# Recognition of a phosphatase domain by a nanobody

A proline, its ring closed onto its own backbone, sits in a helix near several acidic side chains. It marks the site that a nanobody (VHH) approaches on the target, a phosphotyrosine protein phosphatase I domain-containing protein. All structures here are modelled, so every effect on binding is a prediction rather than a measurement.

Target sequence: MNVLFVCSRNQWRSPTAEQVFRRYSTLAVRSAGTSRNARKSVSHDLLQWADVICVMEHKHKNRLMAEYRRIIENKPLYVLDIPDDYRYMDPALVQLLEELVPEKLGITG

Starting nanobody: QVQLVESGGGLVQPGGSLRLSCAASGFTFSKYAMYWVRQPPGKGLEWVSGIGGFFGYKIYADSVEGRFTIIRDNDKKMVYLQMTSLKTEDTAVYYCAKGDRKGNRVYMSYEGQGTQVTVSS

Numbering is sequential along each chain and follows no antibody scheme. Each candidate carries one or more swaps in the template, the best binder so far.

1. Candidate G52E+K58P, in the second binding loop (CDR2), has higher predicted affinity than the starting template. Binder G52 only grazes target E98, whereas E52 rests against target P91 and V94, perhaps using its methylene groups to cover this nonpolar patch. Binder A33 also moves from target Q95 to P91. Neither residue at position 58 makes lasting contact, but the swaps cannot be credited separately. Both are carried forward.

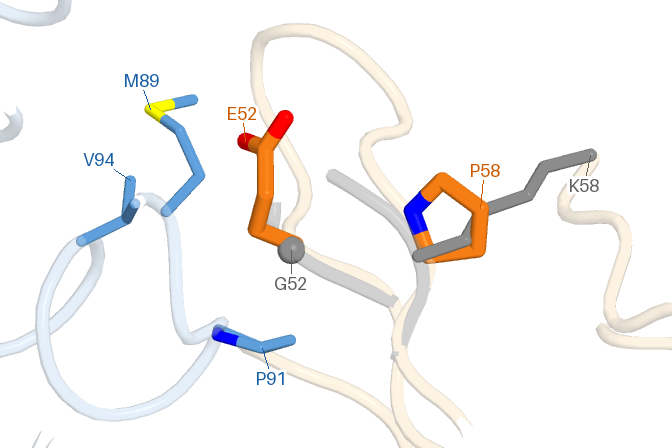
G52E+K58P near target M89, P91 and V94, with the old binder overlaid on the new pose, old side chains in gray, new ones in orange and target residues in blue. Only one of the repeated predictions is pictured each time, with dashes for its possible hydrogen bonds; only those that persist from model to model count as bonds in the text.

2. Swapped into the template, N104W in the third loop (CDR3) greatly impairs predicted binding. Binder N104 lies against target D81 and hydrogen-bonds to its backbone. With tryptophan the binder has no reliable placement, so it is only an inference that the bulky ring cannot replace the small amide. N104 stays.

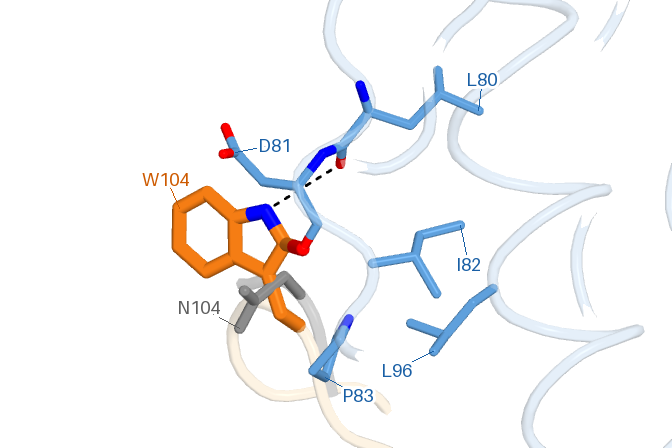
N104W beside target L80, D81, I82, P83 and L96.

3. Under F54I in CDR2, predicted affinity goes up. The phenylalanine touches target R23 and E98, while isoleucine keeps both and adds V20 and V94. A compact, branched side chain seems to fit these valines better than a flat ring. Although binder Y35 loses its hydrogen bond to the target A92 backbone, the swap joins the template.

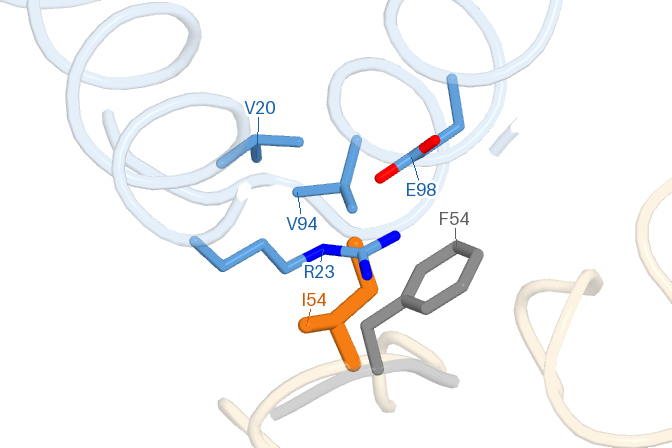
F54I among target V20, R23, V94 and E98.

4. Candidate R101G, in CDR3, has far lower predicted affinity than the template. Binder R101 lies along target L96 and forms a salt bridge with E99. Glycine offers neither the long stem nor the charge, which may explain why the modelled binder finds no convincing position. The template keeps R101.

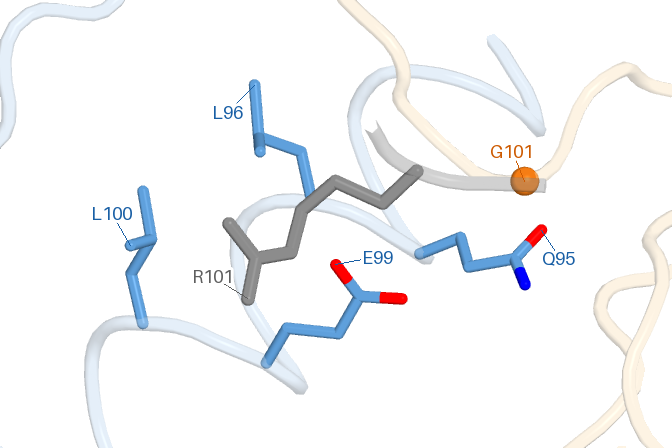
R101G near target Q95, L96, E99 and L100.

5. Introduced together, Y32K+G53H boost predicted binding. In the first loop (CDR1), the contact between binder Y32 and target Q95 gives way to a salt bridge from K32 to target E99. In CDR2, H53 meets target V94, Q95 and E98, where glycine has no consistent partner. Binder Y35 also regains its bond to the target A92 backbone. Charge pairing, fuller coverage of the helix or both may account for the gain, and both swaps are kept.

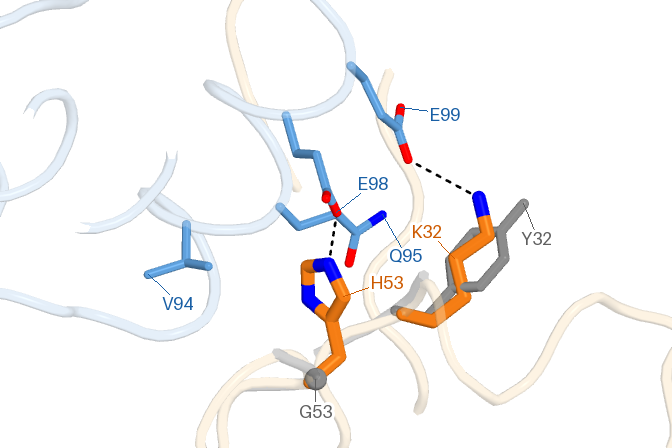
Y32K+G53H facing target V94, Q95, E98 and E99.

6. Under R101H, predicted affinity goes down. Histidine still touches target E99, but the salt bridge and the contact with target L96 disappear. Being shorter and mostly neutral, it probably lacks the reach and charge that suit arginine here. The swap is dropped.

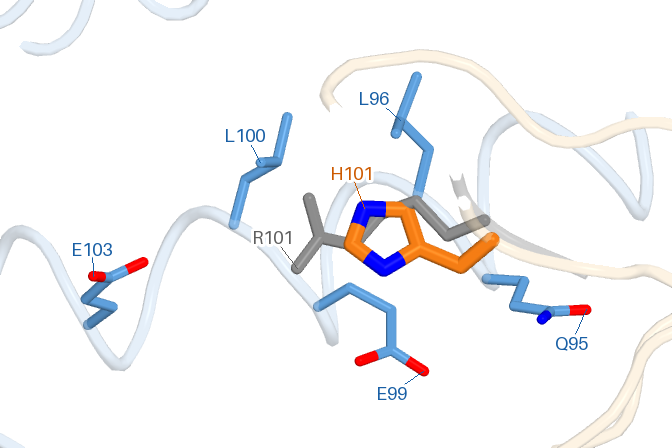
R101H beside target L96, E99, L100 and E103.

7. Candidate Y57R, in CDR2, is similar to the template in predicted affinity. Tyrosine and arginine both lean on target M89, suggesting that arginine's long stem and flat end can stand in for the ring. The added charge finds no salt-bridge partner, and Y57 remains.

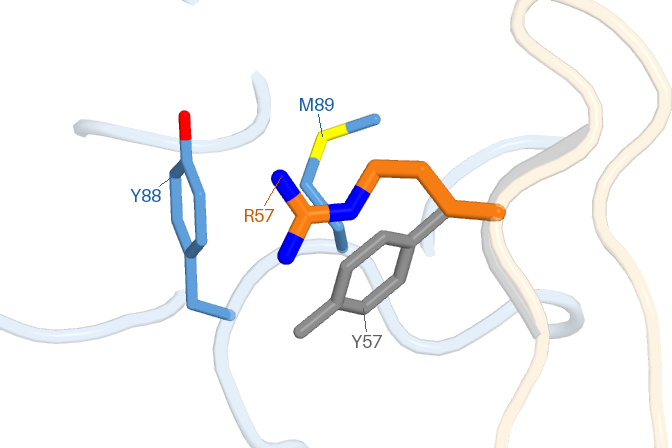
Y57R next to target Y88 and M89.

8. Placed in the template, G50Y+F55M severely weaken predicted binding. At the base of CDR2, G50 only brushes target P91, while Y50 presses on target V94, Q95 and E98. Binder position 55 leaves target Q19, R23 and M89 for Y24. The nanobody shifts, losing the hydrogen bonds from its A33 to target Q95 and from its Y35 to target A92. The new contacts may therefore reflect displacement more than fit, and neither swap is kept.

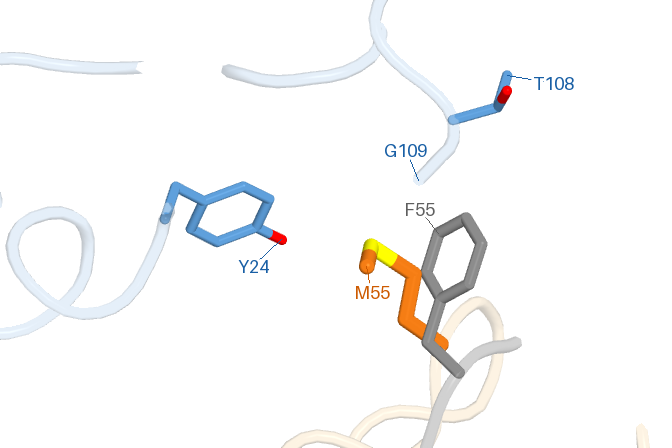
F55M near target Y24, T108 and G109, with the old binder overlaid on the new pose.

9. Under E52G+H53S, expected affinity falls. Binder E52 covers target M89, P91 and V94, and binder H53 covers V94, Q95 and E98. Glycine and serine merely skim P91 and V94, respectively, and binder I54 loses target V20. Together the small residues appear to leave the interface underfilled, so the template stands.

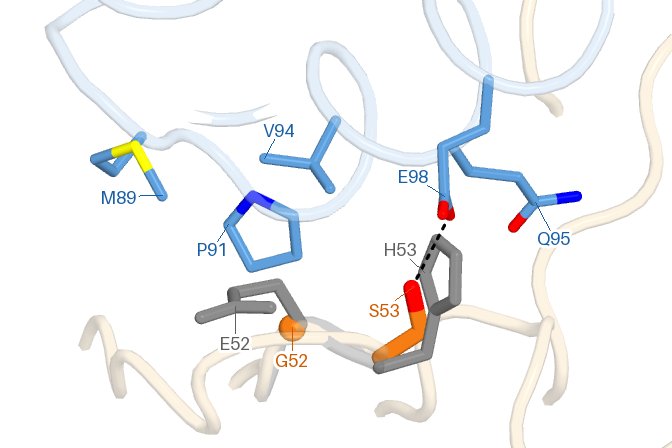
E52G+H53S opposite target M89, P91, V94, Q95 and E98.

10. Candidate Y57L has much lower computed affinity than the template. Leucine meets target R23 and Y24 instead of M89, and the nanobody moves, taking its A33 and Y35 off target P91. Since arginine is tolerated here, the likely need is for reach or a flat group rather than aromaticity itself. Y57 is retained.

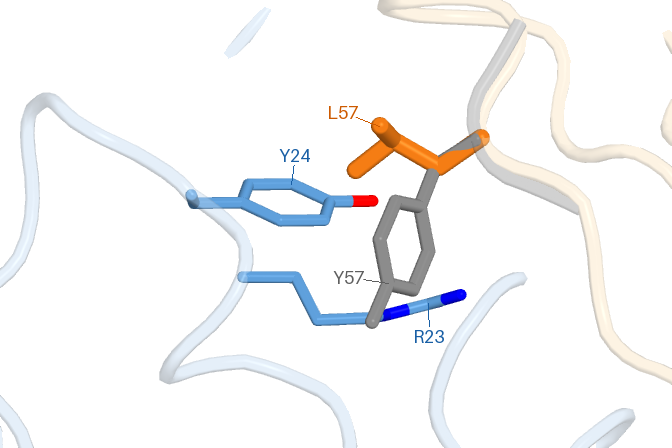
Y57L near target R23 and Y24, with the old binder overlaid on the new pose.

11. Swapped in together, K32R+R101H sharply impair predicted binding. Both positions lose their salt bridges to target E99: R32 scarcely reaches target Q95, while H101 hydrogen-bonds to E99 and leaves target L96. The bridge from binder R105 to target D85 also goes. The loss exceeds that of R101H alone, suggesting that positive charge is not sufficient at position 32, at least alongside H101. Both swaps are discarded.

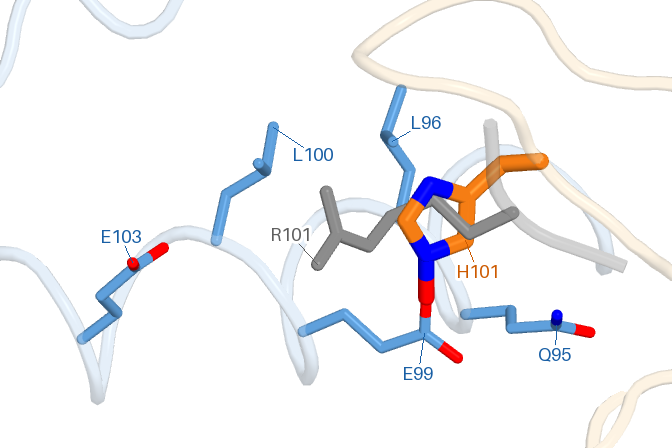
R101H near target Q95, L96, E99, L100 and E103.

12. Under E52F+N104I, predicted affinity drops steeply. Binder F52 keeps target P91 and V94 but loses M89. Binder I104 touches target P83 instead of D81, and its side chain cannot hydrogen-bond. The nanobody also shifts, lifting A33 and Y35 from target P91. Either nonpolar replacement could be responsible, and the template is unchanged.

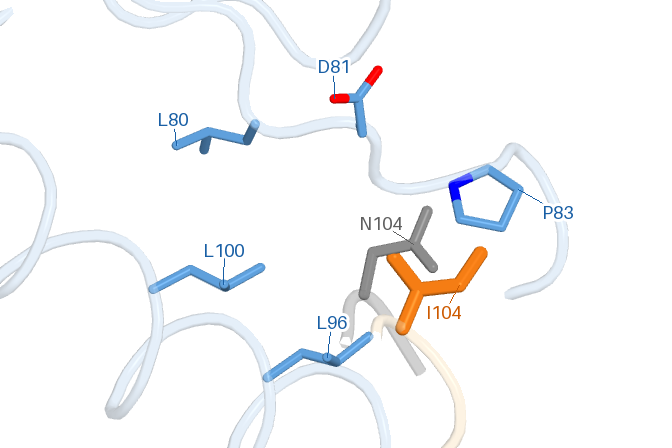
N104I among target L80, D81, P83, L96 and L100.

13. Candidate E52K+H53I falls far below the template in predicted affinity. The original pair spans target M89, P91, V94, Q95 and E98. The swaps reverse one charge and replace a polar ring with a branched hydrocarbon, but no dependable bound arrangement emerges, so contacts cannot explain the loss. Neither is adopted.

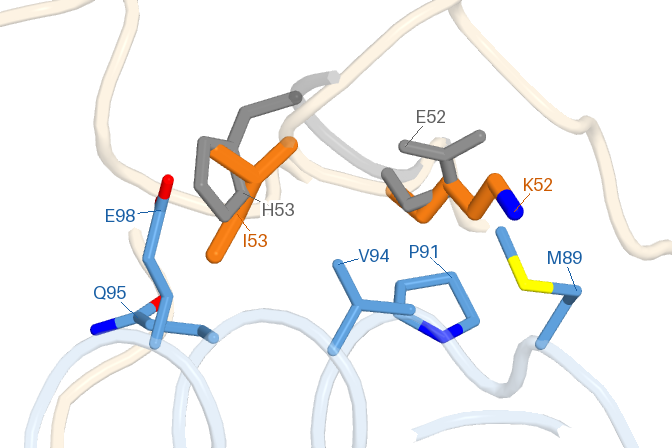
E52K+H53I overlaid on the template's pose, near target M89, P91, V94, Q95 and E98.

14. Added to the template, F55L+R101K weaken predicted binding. Binder L55 retains target Q19 and M89 but lets go of R23. Binder K101 lies against target L96, E99 and L100, yet forms no salt bridge despite its charge. The missing ring, the missing guanidinium group or both may matter. F55 and R101 stay.

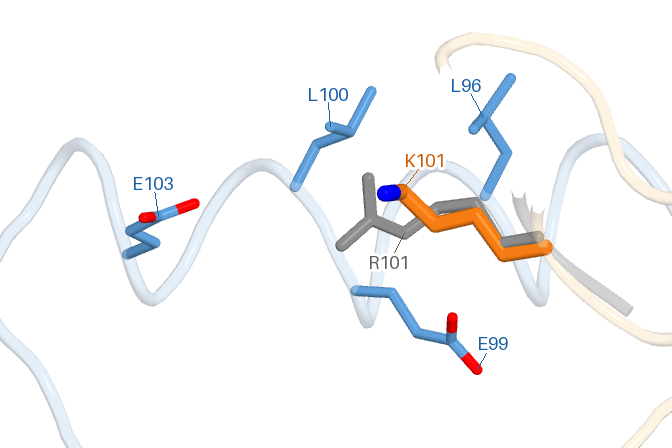
R101K beside target L96, E99, L100 and E103.

15. Under A33V+N104M, modelled affinity declines greatly. In CDR1, valine preserves alanine's contact with target P91 and its backbone bond to target Q95, and now also presses against Q95. Binder M104 touches target D81 and L100 without the hydrogen bond to D81, and binder Y35 loses target P91 and A92. Crowding near the helix and the lost polar bond are both plausible causes. The pair is set aside.

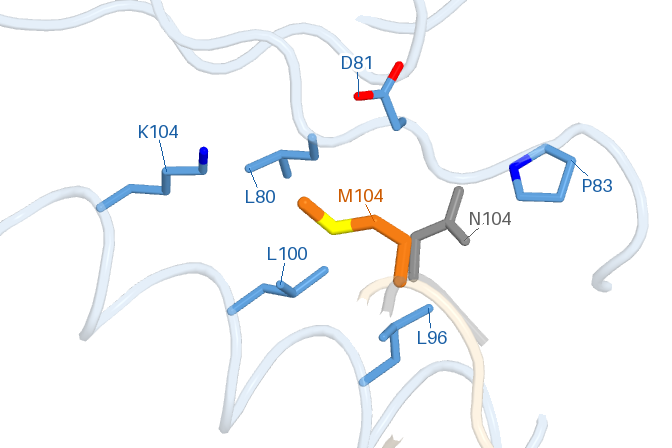
N104M near target L80, D81, P83, L96 and L100.

16. Candidate E52L+I54L has far lower predicted affinity than the template. Binder E52 and I54 converge on target V94, with E52 also covering M89 and P91, and I54 reaching V20, R23 and E98. The leucine pair yields no trustworthy placement, leaving the cause unresolved, although hydrophobicity alone seems insufficient. Neither swap is carried forward.

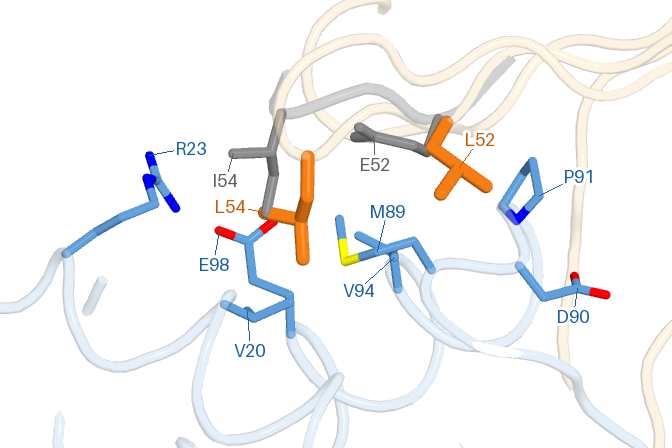
E52L+I54L overlaid on the template's pose, near target V20, R23, M89, P91, V94 and E98.

The best design overall is candidate 5, which carries Y32K+G52E+G53H+F54I+K58P. Its predicted binding is far better than that of the starting nanobody, and its interface is modelled with moderate confidence.

Final nanobody: QVQLVESGGGLVQPGGSLRLSCAASGFTFSKKAMYWVRQPPGKGLEWVSGIEHIFGYPIYADSVEGRFTIIRDNDKKMVYLQMTSLKTEDTAVYYCAKGDRKGNRVYMSYEGQGTQVTVSS

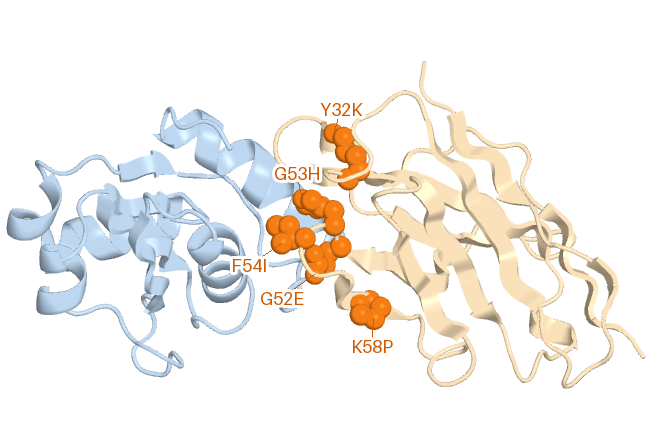
The final complex, with the target in pale blue, the binder in pale orange and the side chains changed from the start as orange spheres.

The predictions favor a binder that covers the target helix from P91 to E99 and makes polar bonds beside it. On the acidic side, they favor binder K32 and R101 paired with target E99, and the small amide of binder N104 bonded to the target D81 backbone. Binder R105 also pairs with target D85, though no swap tests it.

Around target V94, the favored combination is binder E52, H53 and I54: an extended polar side chain, a small ring and a branched hydrocarbon. Binder F55 lies against target Q19, R23 and M89, while position 57 accepts tyrosine or arginine against M89. Binder A33 and Y35 hold target P91, a contact that A33 loses whenever the final template is displaced to a new position.

Single swaps argue against glycine or histidine at binder position 101, tryptophan at 104 and leucine at 57. Paired swaps caution, with less certainty about the cause, against enlarging 33 or 50, shrinking 52 and 53, or making 52 or 104 nonpolar. Even conservative pairs lower predicted affinity, so this site appears to select for side-chain shape and reach as well as charge and hydrophobicity.